# Nanobody variants against a RelE/StbE family toxin

The target was a type II toxin-antitoxin system mRNA interferase toxin of the RelE/StbE family, from an Omnitrophica bacterium.

Target sequence: MSYILLRAFVKKFDSYRAIEQKTIVEVIDDIKKYFETNQASHGLRIKKLFGKIYEARINIHLRIAFFRNKDVVKFFCLGNHSDIQRCLKSFRKLLK

Starting nanobody, numbered sequentially along the chain: EVQLVESGGGLVQAGGSLRLSCVASGINASLDHMAWYRQPPGNERDWVATISDDGTKYADSVKGRFTVSRDNAKNTLYLQMNSLEPEDTATYYCWDVTNAIWGQGTLVTVSS

Computed backbone of the complex, before any changes:
């Protein structure tokens, strides 16, 4: 399995304070473990949005959108619900 | 595949200094966006510092004592740790932010 944080994700990640960044990293590690073991940790909330696109909710203000194709997972959006919706709109447009 | 290997950990007395190294290797290895984390014994992993093209950032607990640098010719990330305190005792990890890859860690023990 390979994991890539895309540029937009990294830019958004860098804009958070250290405490939020710690939580984001922990959830990224949980997602990696889930795909590597097929076992979700307690409290990990992943849902399939459409196609190969998934969302993990960290809390009421913070979510991660990621894309899985075979052995590659790409993290492409980070933020609140509105941020995710904007990202998804842009991502679908780029895939056309 | 990117691989990260830390070294330079050891035992040091309070007030002392250590320099940690993190060597990156593999096809997509780069030092463009890297971070240092540390895990004190029995505790969670905490952020220490980040280096990117936009500069460096440090946790408040290490500002003025720790310096991150990189040598792109050697594909090596450094953490210079000065004025060490017992609370700095931890396993130190480098993290490639873009590839979400951790190193194996290097133990730093600061005695009183």
């Amino acid at each position: 399995m390979s994991y890539i944080l895309l540029r937009a994700f990294v830019k958004k990640f860098d804009s958070y304070r250290a405490i939020e960044q710690k939580t984001i990293v922990e959830v990224i590690d949980d997602i990696k473990k889930y795909f590597e073991t097929n076992q979700a940790s307690h409290g990990l909330r992943i849902k399939k949005l459409f196609g190969k696109i998934y969302e993990a909710r960290i809390n009421i203000h913070l979510r991660i959108a990621f894309f899985r194709n075979k052995d590659v997972v790409k993290f492409f959006c980070l933020g609140n619900h509105s941020d995710i919706q904007r990202c998804l709109k842009s991502f679908r447009k780029l895939l056309k | 595949e990117v691989q990260l290997v830390e070294s330079g950990g050891g035992l040091v007395q309070a007030g002392g200094s250590l320099r940690l190294s993190c060597v990156a290797s593999g096809i997509n290895a780069s030092l463009d966006h890297m971070a240092w984390y540390r895990q004190p014994p029995g505790n969670e992993r905490d952020w220490v510092a980040t280096i990117s093209d936009d500069g460096t950032k440090y946790a408040d607990s290490v500002k003025g004592r720790f310096t991150v640098s990189r040598d792109n010719a050697k594909n090596t990330l450094y953490l210079q740790m000065n004025s060490l305190e017992p609370e700095d005792t931890a396993t130190y990890y480098c993290w490639d932010v873009t590839n979400a890859i951790w190193g194996q860690g290097t133990l730093v023990t600061v005695s009183s």

All structures and effects were computed by prediction, and none was confirmed by experiment.

## His33Tyr/Val97Asp

Applied to the starting nanobody, which served as the first template, His33Tyr/Val97Asp gave a large predicted loss. In CDR1, His33 had packed against target Val10 and hydrogen-bonded to target Asp14, while Val97 in CDR3 had rested on target Val10 and Phe13. The variant could not be placed reliably, possibly because aspartate brought a charge onto that nonpolar patch.

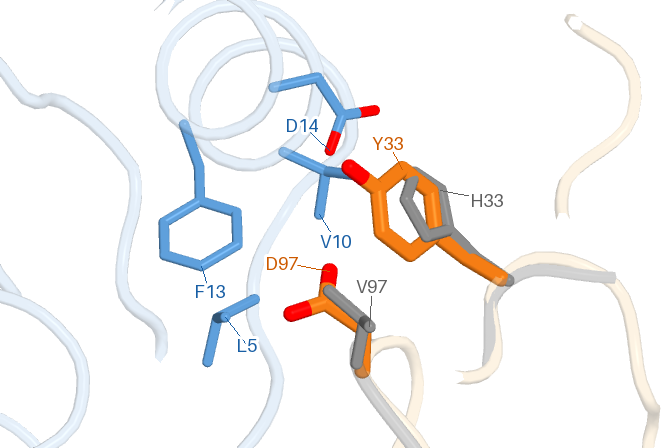
Val97Asp and His33Tyr are overlaid on the template's pose near target Val10, Phe13 and Asp14, with old side chains gray, new ones orange and target residues blue. Dashes in these pictures mark polar contacts in a single prediction; a bond that most other predictions lack is treated as absent in the text.

## Trp95Leu/Asn99Ala

A predicted loss followed Trp95Leu/Asn99Ala, both in CDR3. Trp95 had lain against target Val25, whereas Asn99 had only grazed target Tyr3. The new binding mode was uncertain, but leucine may have been too small to replace the indole ring.

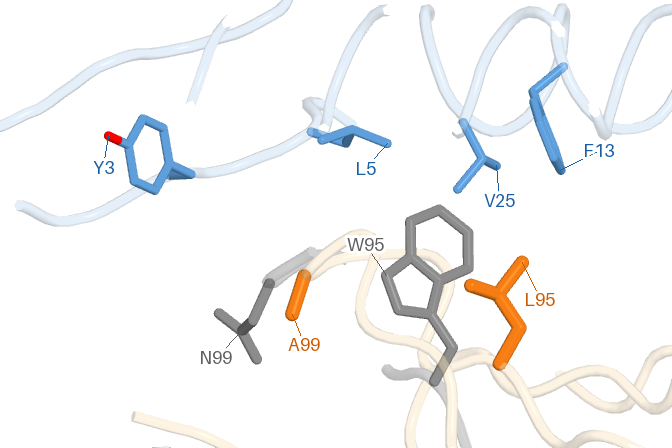
Trp95Leu and Asn99Ala are shown with target Tyr3, Leu5, Phe13 and Val25.

## His33Ala/Asn99Lys

His33Ala/Asn99Lys also produced a predicted loss, with no dependable model of the complex. Alanine could neither reproduce the histidine's hydrogen bond to target Asp14 nor cover as much of target Val10. This was a plausible cause, although the lysine's effect could not be separated.

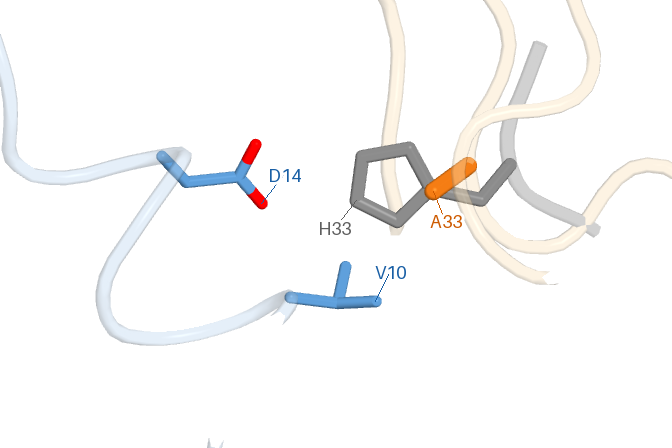
His33Ala is shown with target Val10 and Asp14.

## His33Tyr/Thr98Tyr

With His33Tyr/Thr98Tyr came a large predicted gain, and this variant became the template. Tyr98 in CDR3 kept the threonine's backbone hydrogen bond to Leu5, in a target strand, and added packing against Val10, in a target helix. Tyr33 preserved the histidine's contacts and also packed on target Asp14, which gained a salt bridge from binder Lys57.

Either ring could have helped by covering more surface. Tyr33 was evidently tolerable, which pointed to Val97Asp as the likelier cause of the first variant's loss.

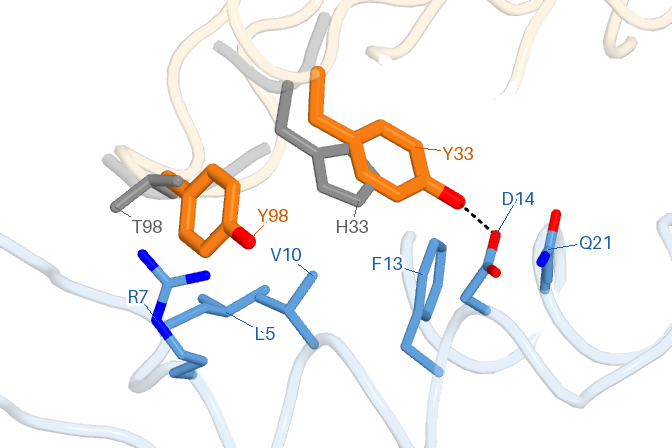
Thr98Tyr and His33Tyr are shown with target Leu5, Arg7, Val10, Phe13 and Asp14.

## Val97Leu/Tyr98Gly

Val97Leu/Tyr98Gly led to a large predicted loss and an unresolved binding mode. Both original side chains had touched target Val10. Glycine removed the ring and may have loosened the backbone that bonded to target Leu5, while leucine may have fitted poorly beside target Phe13.

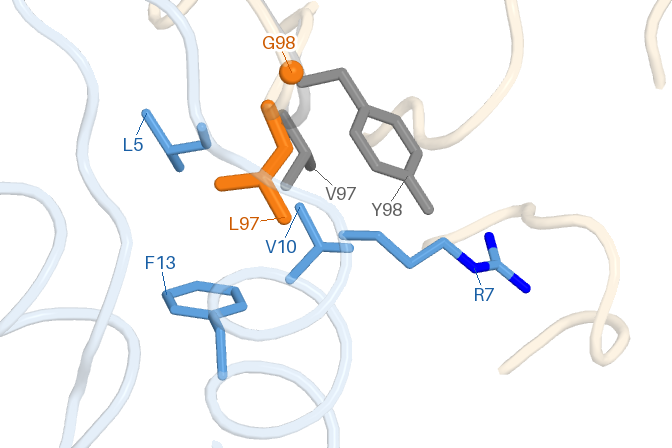
Tyr98Gly and Val97Leu are shown with target Leu5, Arg7, Val10 and Phe13.

## Tyr33Ile/Asn99Asp

The predicted loss for Tyr33Ile/Asn99Asp was large, and the nanobody's position was uncertain. Like alanine, isoleucine lacked a side-chain group able to hydrogen-bond to target Asp14, suggesting that nonpolar bulk was insufficient at binder position 33. The new charge at position 99 may also have contributed.

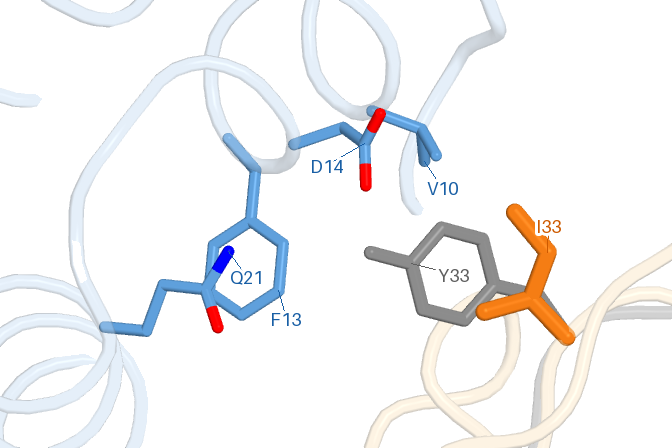
Tyr33Ile is overlaid on the template's pose near target Val10, Phe13, Asp14 and Gln21.

## Tyr98Gly/Ala100Ser

Tyr98Gly/Ala100Ser resulted in a large predicted loss. Ala100 in CDR3 had hydrogen-bonded through its backbone to target Lys32, a bond that serine could in principle retain. No trustworthy pose emerged, but a second loss involving Gly98 cast suspicion on removal of the ring from target Val10.

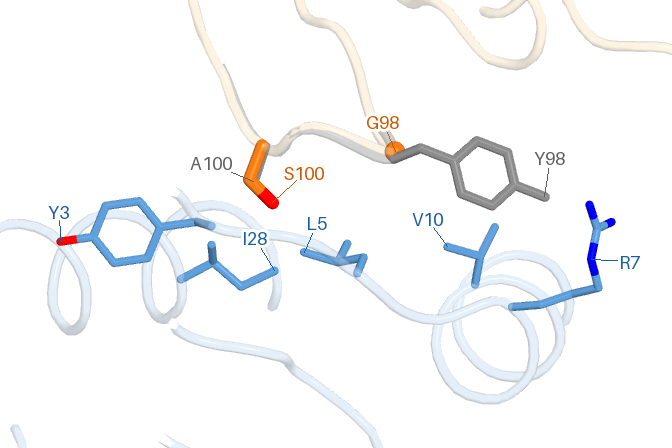
Tyr98Gly and Ala100Ser are overlaid on the template's pose near target Tyr3, Leu5, Val10 and Ile28.

## Val97Ile/Tyr98Trp

Although chemically conservative, Val97Ile/Tyr98Trp caused a large predicted loss and left the complex poorly defined. Both changes enlarged side chains that had rested on target Val10. One or both may have crowded the site and disturbed the backbone pairing with target Leu5.

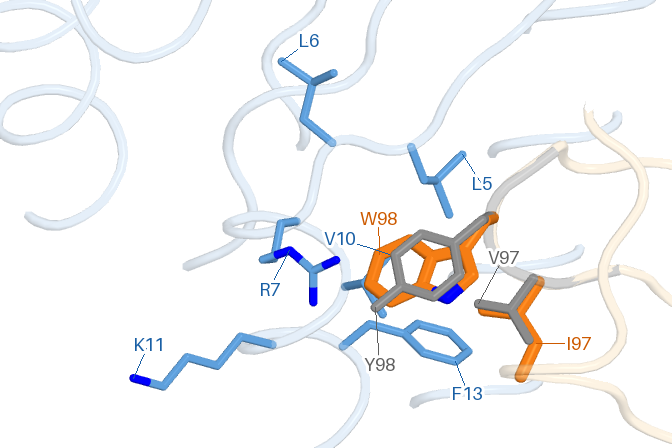
Tyr98Trp and Val97Ile are overlaid on the template's pose near target Leu5, Arg7, Val10 and Phe13.

## Asn99Tyr/Ile101Gln

Asn99Tyr/Ile101Gln had essentially no predicted effect and was not retained. Tyr99 packed against target Ile4, replacing the asparagine's faint contact with target Tyr3, and Gln101 merely brushed target Lys32, as isoleucine had. Both CDR3 side chains appeared peripheral to the interface.

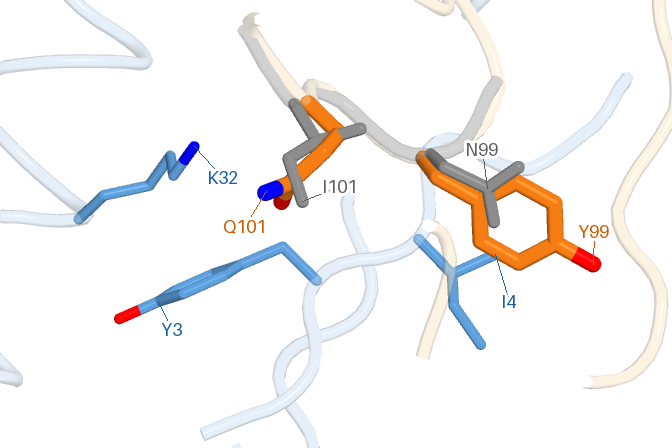
Asn99Tyr and Ile101Gln are shown with target Tyr3, Ile4 and Lys32.

## Asn28Gly/Tyr33His

Asn28Gly/Tyr33His yielded a predicted gain and became the template. Position 28 in CDR1 had no stable target contact before or after. The restored His33 kept the packing on target Val10 and the hydrogen bond to target Asp14.

Target Asp14 lost its packing with position 33 and its salt bridge with binder Lys57, but was also no longer close to the like charge of binder Asp54. Relief of that repulsion may have helped, though the contacts did not clearly explain the gain.

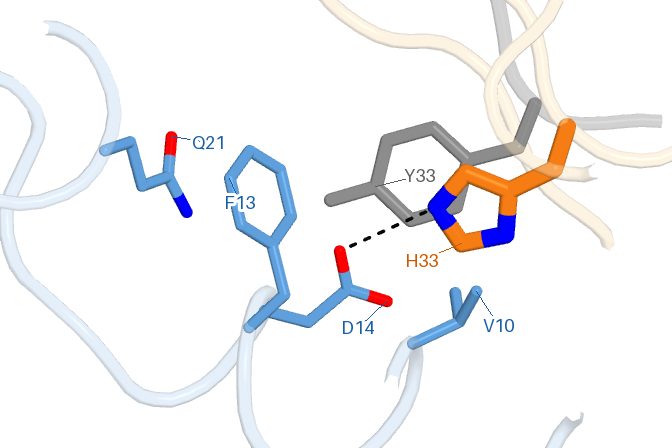
Tyr33His is shown with target Val10, Phe13, Asp14 and Gln21.

## His33Ile/Val97Trp

A large predicted loss accompanied His33Ile/Val97Trp, for which no reliable arrangement was found. Isoleucine again removed the hydrogen bond to target Asp14, and tryptophan may have overfilled the space that valine had occupied against target Val10.

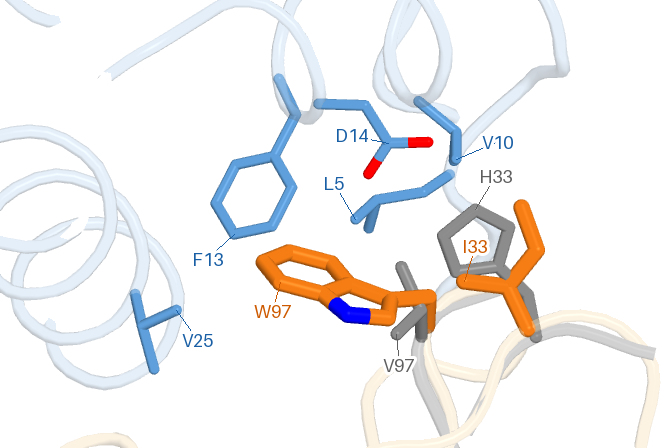
Val97Trp and His33Ile are overlaid on the template's pose near target Val10, Phe13, Asp14 and Val25.

## Asn99Ile/Ala100Gly

For Asn99Ile/Ala100Gly the predicted loss was large, and the docking was uncertain. Asn99 had made little contact and had been replaced by tyrosine without apparent cost. Glycine may have made the loop too flexible to hold its backbone bond to target Lys32, although branched isoleucine could also have distorted it.

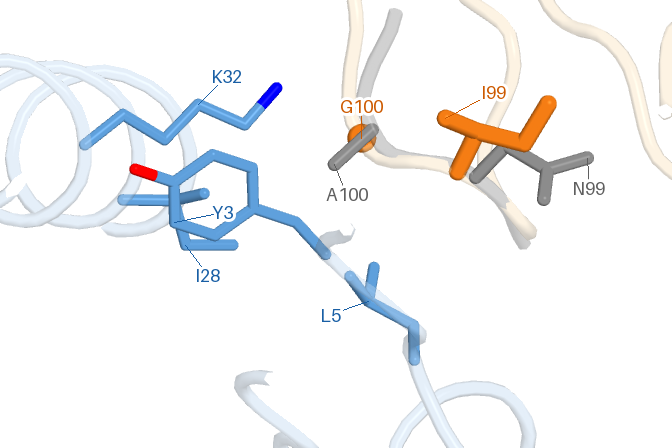
Ala100Gly and Asn99Ile are shown with target Tyr3, Leu5, Ile28 and Lys32.

## Ser52Lys/Asn99Arg

Ser52Lys/Asn99Arg brought a predicted gain and was adopted as the template. Ser52 in CDR2 had made no lasting contact, whereas the longer, positively charged lysine formed a salt bridge with target Asp14. Arg99, like asparagine, only skimmed target Tyr3. The salt bridge was the likelier source of the gain, though it was not tested alone.

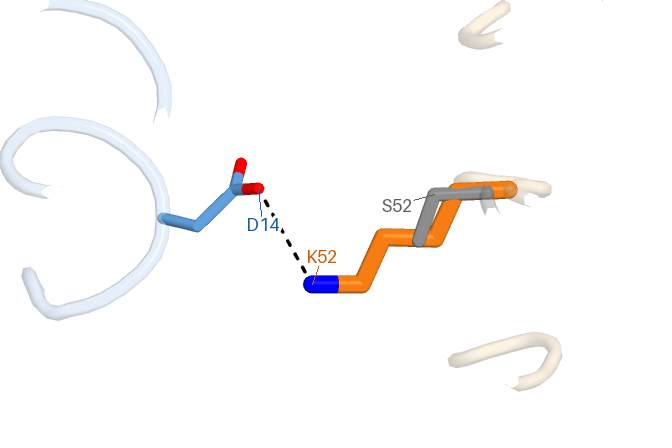
Ser52Lys is shown with target Asp14.

## Lys52Pro/Tyr98Ser

Lys52Pro/Tyr98Ser incurred a large predicted loss. Proline gave up the salt bridge and scarcely reached target Asp14. Ser98 retained the backbone bond to target Leu5 but lost the ring's packing, which in this template covered target Arg7 as well as Val10. Either missing interaction could have mattered.

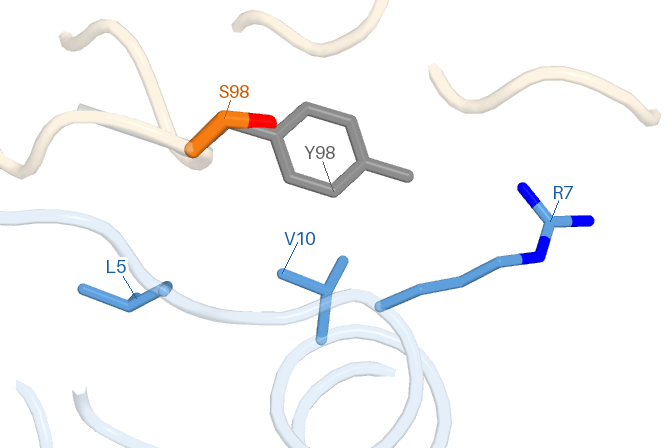
Tyr98Ser is shown with target Leu5, Arg7 and Val10.

## Lys52Thr/Arg99Leu

The outcome of Lys52Thr/Arg99Leu was a predicted loss. Short, neutral Thr52 made no consistent target contact, while Leu99 remained as marginal to target Tyr3 as arginine had been. The salt bridge to target Asp14 was the only clear contact lost, supporting a role for Lys52.

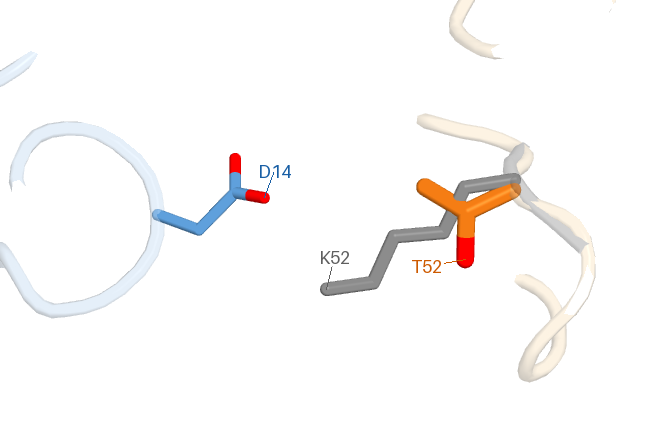
Lys52Thr is shown with target Asp14.

## Gly28Asn/Ser30Asn

Gly28Asn/Ser30Asn left the prediction about unchanged, and the template was kept. Neither CDR1 position engaged the target in either form. The apparent tolerance of Asn28 suggested that the earlier gain from Asn28Gly/Tyr33His owed more to the histidine.

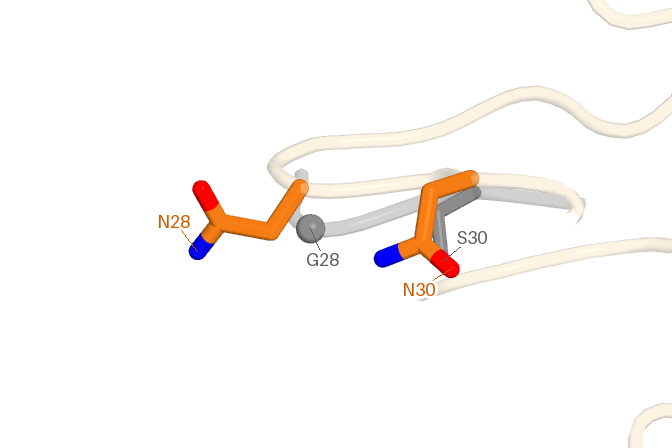
Gly28Asn and Ser30Asn are shown, with no target residue near enough to be drawn.

## Lys52Leu/Trp95Leu

Lys52Leu/Trp95Leu produced a large predicted loss. Leu52 could not form the salt bridge and hardly met target Asp14. Trp95 had spanned target Phe13 and Val25 in this template, but Leu95 held neither, and framework Trp102 of the binder lost its packing on target Asp29. The large indole may therefore have helped seat its neighbor too.

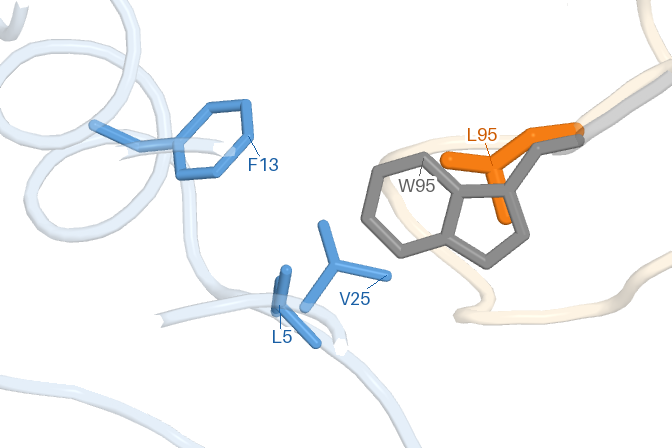
Trp95Leu is shown with target Leu5, Phe13 and Val25.

## Lys57Tyr/Tyr98Leu

A large predicted loss resulted from Lys57Tyr/Tyr98Leu. In CDR2, Tyr57 lost the lysine's slight contact with target Asp14. Leu98 kept the bond to target Leu5 and the packing on target Val10 but did not reach target Arg7, and binder Val97 shifted from target Val10 to Phe13. Reduced coverage, the missing positive charge near target Asp14, or both may have been responsible.

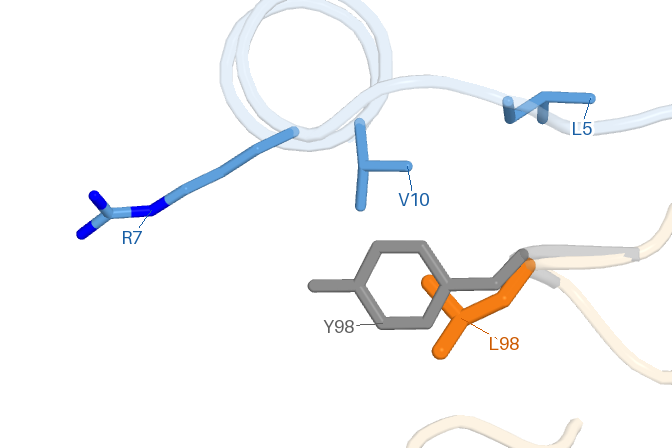
Tyr98Leu is shown with target Leu5, Arg7 and Val10.

## Final design and target preferences

The best design was the template established by Ser52Lys/Asn99Arg. It differed from the starting nanobody by Asn28Gly/Ser52Lys/Thr98Tyr/Asn99Arg and showed a large predicted gain over it, with a confidently modelled interface.

Final sequence: EVQLVESGGGLVQAGGSLRLSCVASGIGASLDHMAWYRQPPGNERDWVATIKDDGTKYADSVKGRFTVSRDNAKNTLYLQMNSLEPEDTATYYCWDVYRAIWGQGTLVTVSS

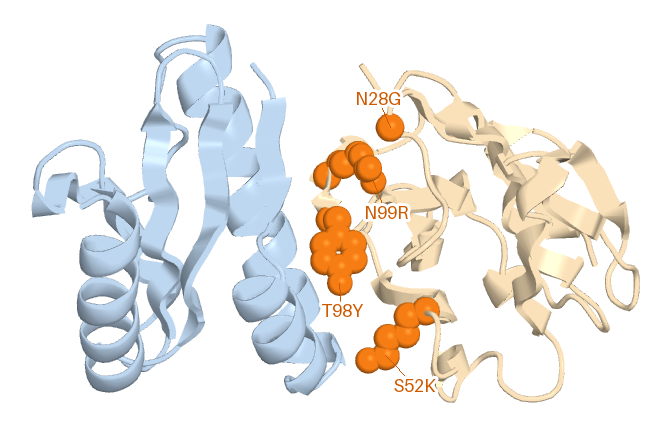
The final complex is shown with the target pale blue, the binder pale orange and the side chains that differ from the start as orange spheres.

The predictions favored a CDR3 closely fitted to the target's nonpolar surface: a large Trp95 over target Phe13 and Val25, a compact Val97 on target Val10, and an aromatic Tyr98 over target Arg7 and Val10. The backbones of binder residues 98 and 100 bonded to target Leu5 and Lys32, respectively. At target Asp14, the preference was for a hydrogen-bonding ring at binder position 33, probably histidine ahead of tyrosine, and a long, positive side chain at position 52.

The nanobody framework supplied further contacts that were never varied. Its Glu44 and Asp46 formed salt bridges with target Lys22, although Glu44 also lay near the like charge of target Glu26. Binder Trp47 packed on target Ala18, and binder Trp102 covered target Val25 and Asp29, hydrogen-bonding to the latter.

Binder positions 28, 30, 99 and 101 appeared more permissive. The predictions disfavored variants with nonpolar residues at 33, neutral replacements for Lys52, leucine at 95, charge or extra bulk at 97, smaller residues or tryptophan at 98, and glycine or serine at 100. Because all changes were made in pairs, each individual preference remained an inference.